# A minibinder on a helix-and-loop surface

The binder covers two helical stretches and the neighbouring loops of its target, a dinitrogenase iron-molybdenum cofactor biosynthesis domain-containing protein from Thermotogota. This surface mixes charged, polar and small nonpolar side chains, and the 67-residue binder meets it with two helices and their connecting loop.

Target sequence: MARVAIPSVGKDLSSMVSDRFARAEYFIIYDTESGNVEVVENTIADAHGTGPKVVQSLVSKGVEYLIASNVGRNAFETLKAAGVKVYRFEGGTVQEAIDAFSEGRLEELTTFTREG

Starting binder sequence: NPKKRKLSPAEEKEKRRLEIFYPIALEMLERVQKEVEENGEPKDPDATPESLIAWAKEIGAQIKALN

Backbone model:
């Protein structure tokens, strides 16, 4: 039973994975056991939000995995502390990211991808 | 004044997470304050001293509510 978060530019699985983790417009949360999809609007991105606060929000929803193209240092430190594993994906849709993750085709990130 | 009560398993899990996040928020704030002192701005524009102070305050209040 694992929930996977994917930063997204839109609400659908056909939406592109967002290049921005903390400022992504949406997070799509996929449950690997049930196949259920939850769409979460990122209201933190519109305020004085931080990457760590976004991580806390996702973890409270039971997220154990993140698929992302970029993760900043502060967000990554928080993900690691919470035990969330991060897998790298860029240049495609949320559905493509989920498929690649499920097929074991994604590489785990063991460090942040940018300082800021 | 609410007395300390027995937490549900879900509340115990949330409290453990908050206790992990709280010191991280403080350590991160210290680092980011030094970045602003040295460079005039944080390296991560999404993680300002103001936002980290707010986050630490929120975590502290959440822990207190579960005590």
């Amino acid at each position: 039973m694992a929930r996977v978060a994917i930063p997204s530019v839109g609400k659908d699985l056909s939406s592109m994975v967002s290049d921005r983790f903390a400022r992504a417009e949406y997070f799509i949360i996929y449950d690997t056991e049930s196949g259920n999809v939850e769409v979460v609007e990122n209201t933190i991105a519109d305020a004085h939000g931080t990457g760590p606060k976004v991580v806390q929000s996702l973890v409270s929803k039971g997220v154990e995995y993140l698929i992302a193209s970029n993760v900043g240092r502060n967000a990554f430190e928080t993900l690691k502390a919470a035990g969330v594993k991060v897998y790298r994906f860029e240049g495609g849709t949320v559905q493509e990211a989920i498929d690649a993750f499920s097929e074991g085709r994604l590489e785990e990130l063991t460090t942040f991808t940018r300082e800021g | 004044n609410p007395k300390k009560r027995k937490l549900s398993p879900a509340e115990e899990k949330e409290k453990r997470r908050l206790e992990i996040f709280y010191p991280i928020a403080l350590e991160m704030l210290e680092r980011v304050q030094k970045e602003v002192e040295e460079n005039g701005e944080p390296k991560d524009p999404d993680a300002t001293p103001e936002s980290l102070i707010a986050w630490a305050k929120e975590i502290g209040a959440q822990i207190k509510a579960l005590n």

Nothing here is measured: the structures are computed, and each effect on binding reflects a prediction model's assessment of the interface. Each design makes one replacement in the baseline, the best binder so far.

## The polar contacts around the connecting loop

Q: Binder Arg31, on the first helix, forms a salt bridge with target Glu77, hydrogen-bonds to Asn74 and rests against the like-charged Arg73. What does R31E do?

A: Predicted affinity falls, and the starting design remains the baseline. Glu31 loses these contacts and sits near target Glu77, so repulsion probably takes the place of attraction.

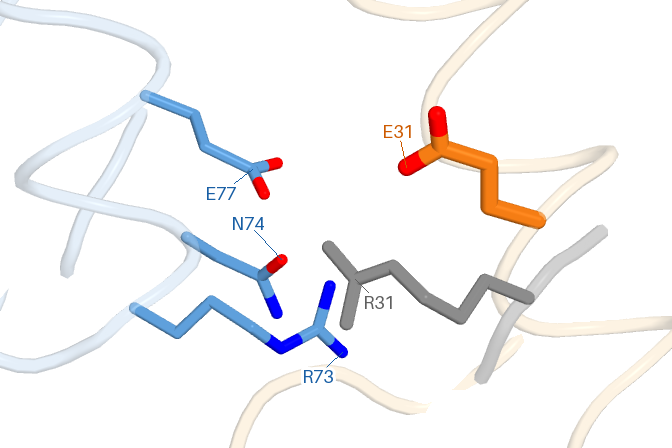
R31E beside target Arg73, Asn74 and Glu77, with the old side chain gray, the new one orange and target residues blue. Dashes in these pictures mark polar contacts in a single prediction; the description keeps to bonds found in a majority of the models.

Q: Binder Ser51, on the second helix, lies against target His48. How does S51G fare?

A: It is predicted to improve binding and becomes the baseline. Gly51 only grazes target His48 and Thr50, but binder Pro45 now meets target Gly116, and binder Asp46 gains a backbone-to-backbone hydrogen bond with the target's own Gly51. Removing the side chain may let the loop settle closer.

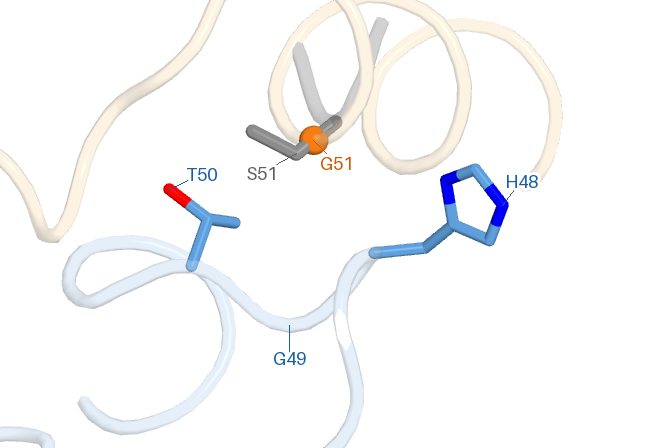
S51G near target His48, Gly49 and Thr50.

Q: Binder Arg31 still reaches target Arg73, Asn74 and Glu77. What if R31Y puts an aromatic ring there?

A: Predicted affinity is far lower, so arginine stays. Tyr31 leans on target Arg73 and hydrogen-bonds to it, but the links to Asn74 and Glu77 are gone. Both replacements at this position lose those links, suggesting that they outweigh the cost of neighbouring positive charges.

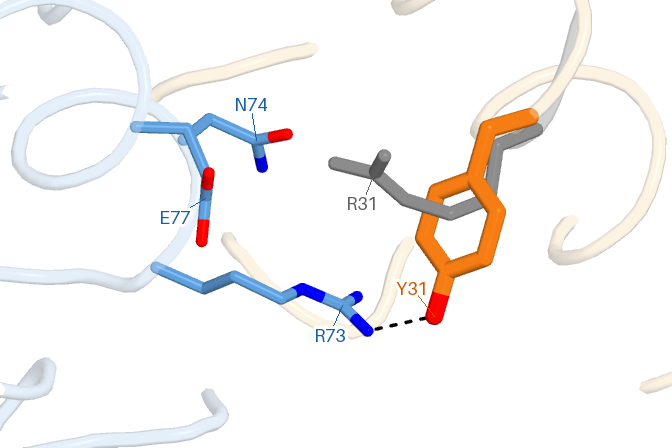
R31Y with target Arg73, Asn74 and Glu77.

Q: On the second helix, binder Gln62 hydrogen-bonds to target Gln56. What follows from Q62R?

A: Predicted affinity is about the same, and the baseline stands. Arg62 finds no lasting partner on the target, so the original bond probably contributes little.

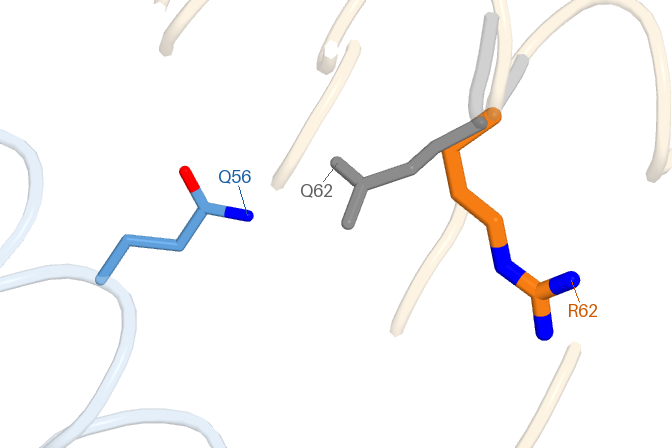
Q62R and target Gln56.

Q: In the loop, binder Asp44 hydrogen-bonds to target Asn74. What happens when D44E lengthens the acid by one carbon?

A: Predicted binding hardly changes, and aspartate is retained. Glu44 lies against target Arg73, while binder Asp46 picks up hydrogen bonds to target Asn74. The loop also loses some packing against target Ala22, Glu115 and Gly116, so gains and losses may cancel.

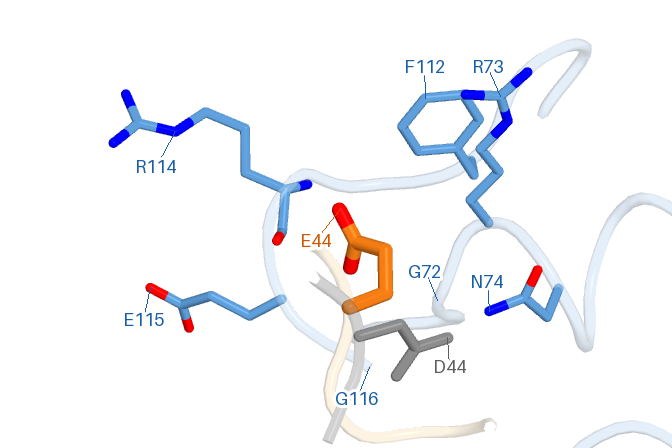
D44E among target residues including Arg73, Asn74, Glu115 and Gly116.

## The first helix and the segment before it

Q: Binder Ile24 only brushes target Thr78 and Ala81. Does moving its branch point with I24L matter?

A: Predicted affinity rises, and the replacement joins the baseline. Leu24 sits against target Thr78, and the backbone of binder Pro45 gains a hydrogen bond to target Arg23. Since the two side chains are similar in size and hydrophobicity, shape is the likely difference.

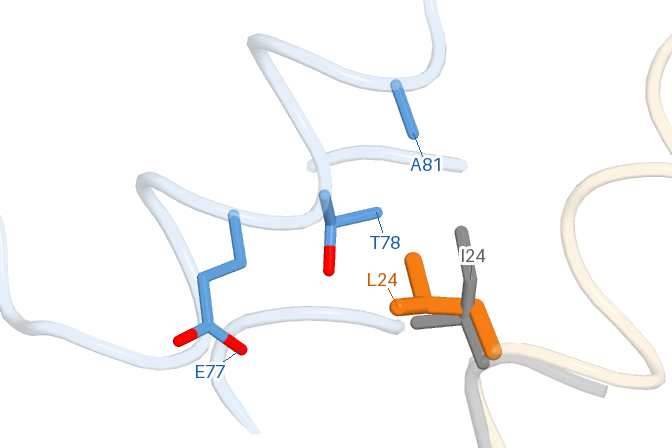
I24L facing target Glu77, Thr78 and Ala81.

Q: Binder Ser8, ahead of the first helix, has no consistent target contact. What does S8T bring?

A: Predicted affinity is essentially unchanged, and serine stays. Thr8 makes no lasting contact either, as might be expected away from the interface.

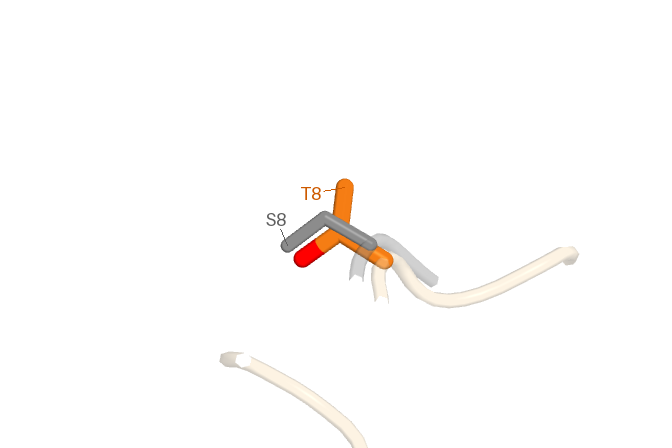
S8T, with no target residue near enough to draw.

Q: Binder Glu14 skims target Ser60. What if E14Q removes its charge?

A: Predicted binding holds level, leaving the baseline as it is. Gln14 has no regular contact with the target, and the charge here appears to matter little.

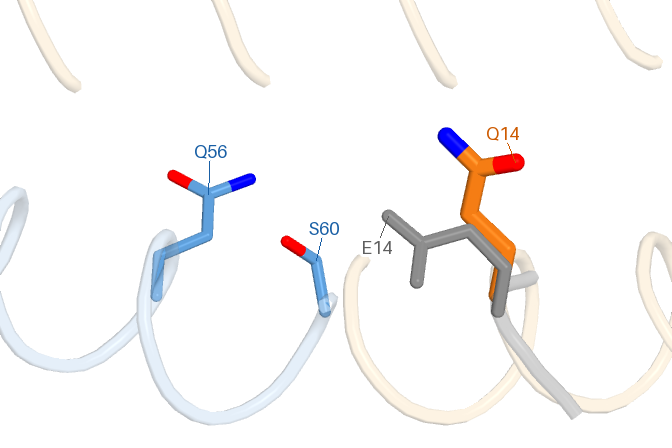
E14Q near target Gln56 and Ser60.

Q: Binder Met28 rests on target Pro52 and Asn74. How does the more polar side chain of M28Q compare?

A: Predicted affinity is higher, and this design becomes the baseline. Gln28 stays against target Asn74 and hydrogen-bonds to its backbone, as well as to Glu77 and Thr78. An amide can both donate and accept hydrogen bonds, so it probably satisfies polar groups that methionine cannot. Nearby, binder Leu24 reaches target Glu77, and binder Asp44 bonds to the backbone of target Asn74.

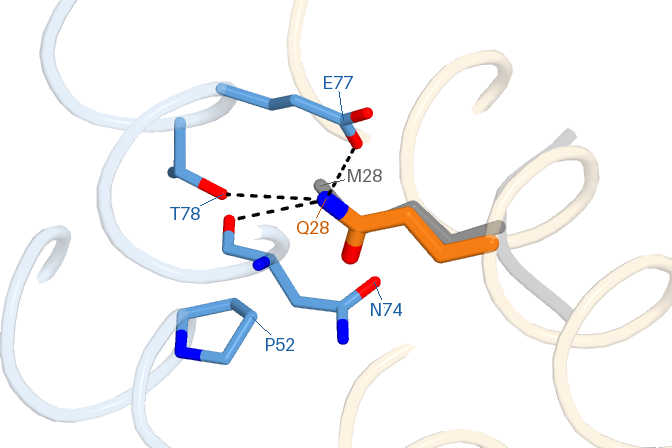
M28Q with target Pro52, Asn74, Glu77 and Thr78.

Q: Binder Ile20 sits on target Ala81. What comes of the larger replacement I20F?

A: It is predicted to impair binding severely and is dropped. Phe20 keeps no stable contact with the target. The rigid ring may not fit where isoleucine does, though the lost contact alone hardly explains so large an effect.

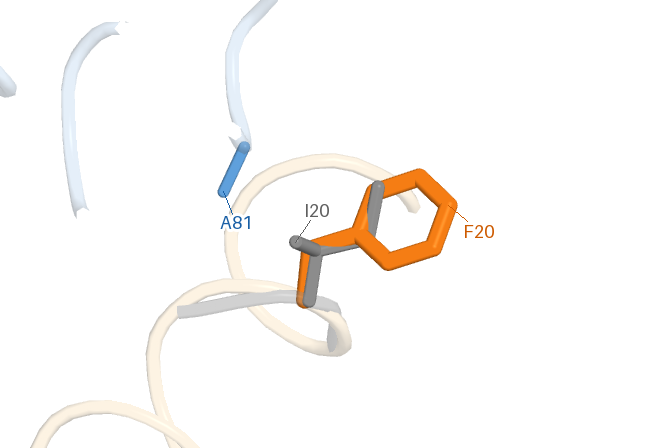
I20F beside target Ala81.

## Across both helices and the loop

Q: Binder Leu52, on the second helix, lightly touches target Thr50 and Pro52. What does L52T change?

A: Predicted affinity falls, so leucine remains. Thr52 just grazes target Thr50. In the binder loop, Asp44 and Ala47 lose contacts with target Asn74, and binder Asp46 loses its backbone bond to target Gly51. Leucine may therefore act indirectly, by supporting the loop.

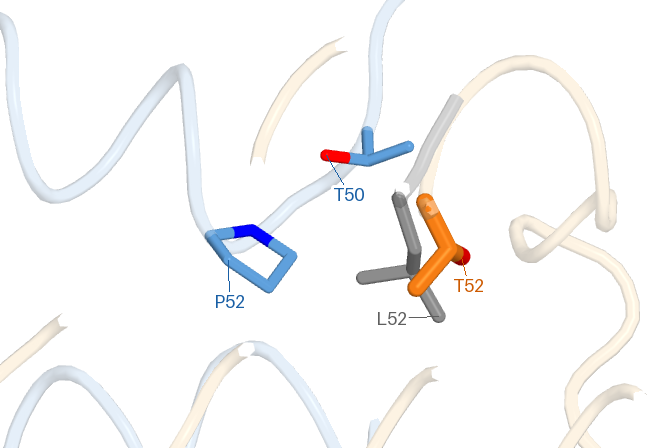
L52T near target Thr50 and Pro52.

Q: Binder Gln28 hydrogen-bonds to target Glu77, Thr78 and the Asn74 backbone. Where does Q28I lead?

A: Predicted affinity is lower, and the baseline keeps glutamine. Ile28 still touches target Asn74, but its side chain cannot hydrogen-bond. With methionine and isoleucine both behind glutamine, this site seems to prefer a polar partner.

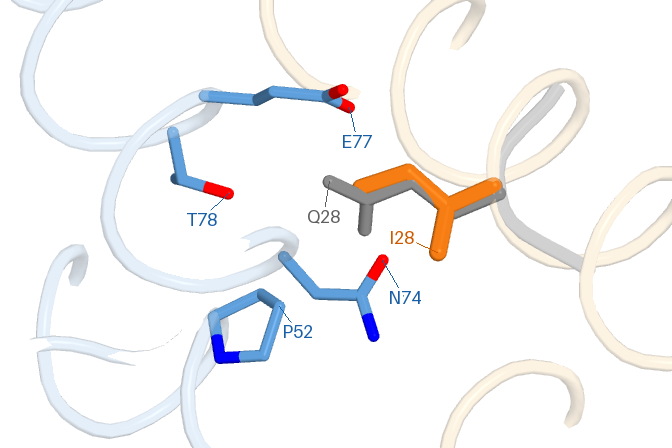
Q28I with target Pro52, Asn74, Glu77 and Thr78.

Q: Binder Phe21, on the first helix, contacts target Gln56, Thr78 and Ala82. What is the effect of F21T?

A: Predicted affinity falls sharply, and phenylalanine is kept. Thr21 scarcely reaches target Gln56, and new packing there by binder Trp55 does not compensate. The phenyl ring spans both target helices, a distance threonine is probably too small to cover.

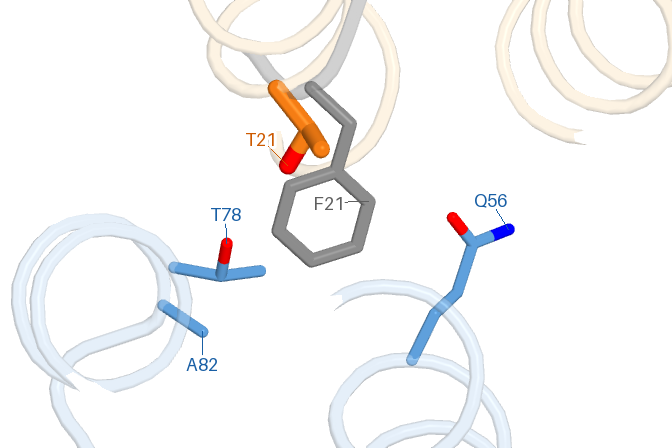
F21T facing target Gln56, Thr78 and Ala82.

Q: Binder Trp55, on the second helix, lies against target Pro52, Lys53 and Thr78 and hydrogen-bonds to Gln56. How does W55H fare?

A: Predicted affinity barely moves, and tryptophan stays. His55 nestles against target Pro52, Lys53 and Gln56, while binder Asp44 gains a backbone hydrogen bond with target Glu115. The smaller ring apparently preserves enough of the packing.

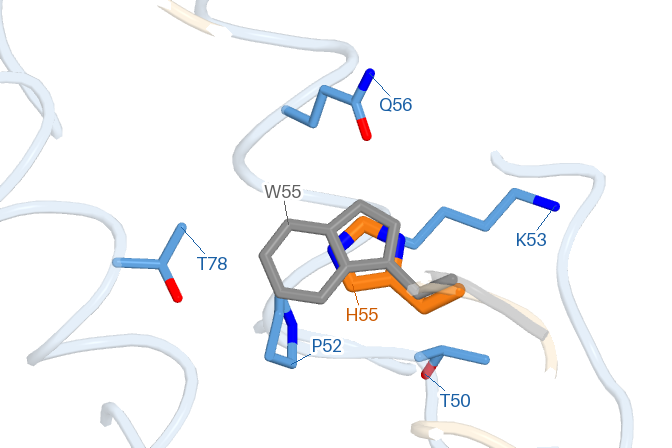
W55H among target Thr50, Pro52, Lys53, Gln56 and Thr78.

Q: In the loop, binder Lys43 rests on target Glu115 and forms a salt bridge with it. What happens with K43Q?

A: Predicted binding is much the same, so the baseline keeps lysine. Gln43 makes no persistent target contact. The bridge may be worth little, as is common where water competes for the charges.

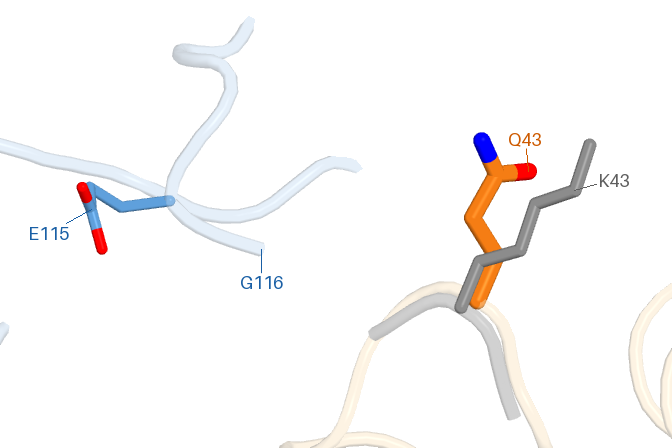
K43Q near target Glu115 and Gly116.

Q: Binder Leu24 lies against target Glu77 and Thr78. What does an amide do here, in L24Q?

A: The replacement is predicted to impair binding and is not kept. Gln24 shifts to target Ala81, binder Gln28 loses its bond to target Glu77, and binder Asp44 loses its bond to the backbone of target Asn74. Neither isoleucine nor glutamine settles on target Thr78 as leucine does, which may explain the preference.

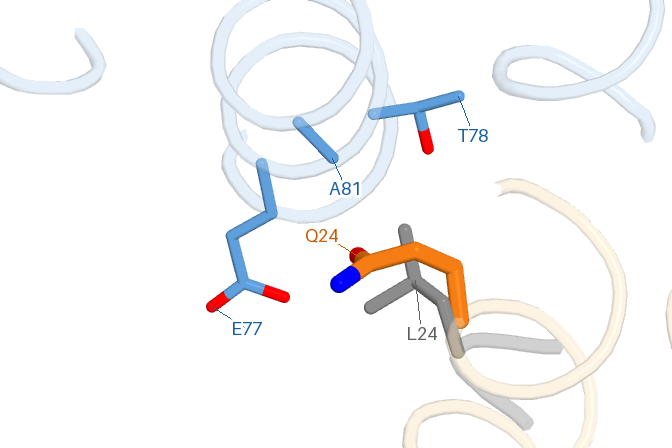
L24Q facing target Glu77, Thr78 and Ala81.

## The interface as a whole

The best design carries S51G, I24L and M28Q. Its predicted affinity is far higher than that of the start, and its interface is modelled with confidence.

Best binder sequence: NPKKRKLSPAEEKEKRRLEIFYPLALEQLERVQKEVEENGEPKDPDATPEGLIAWAKEIGAQIKALN

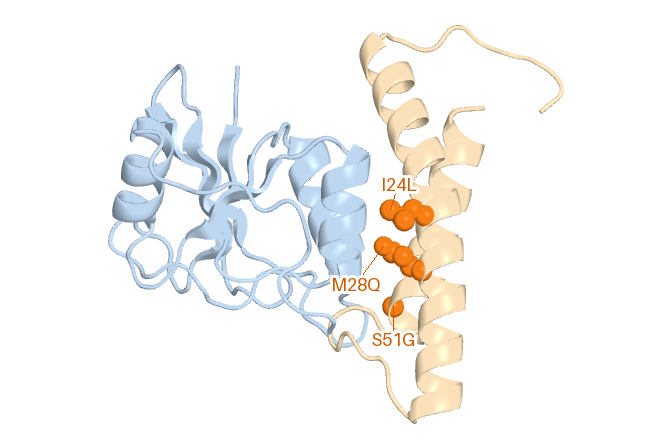
The whole complex, with the target pale blue, the binder pale orange and side chains that differ from the start as orange spheres.

On the binder's first helix, the predictions favor a nonpolar patch followed by a polar one. Binder Ile20, Phe21 and Leu24 cover the area around target Thr78, Ala81 and Ala82, while binder Gln28 and Arg31 supply an amide and a positive charge for target Asn74 and Glu77. On the second helix, they favor glycine at 51 and leucine at 52, probably because these help seat the loop. Binder positions 8, 14, 43, 44, 55 and 62 each tolerate the one replacement tried.

The binder choices to avoid, by these predictions, are a bulky ring at 20, a small side chain at 21, a polar one at 24 or 52, a nonpolar one at 28, and an acid or aromatic ring in place of Arg31.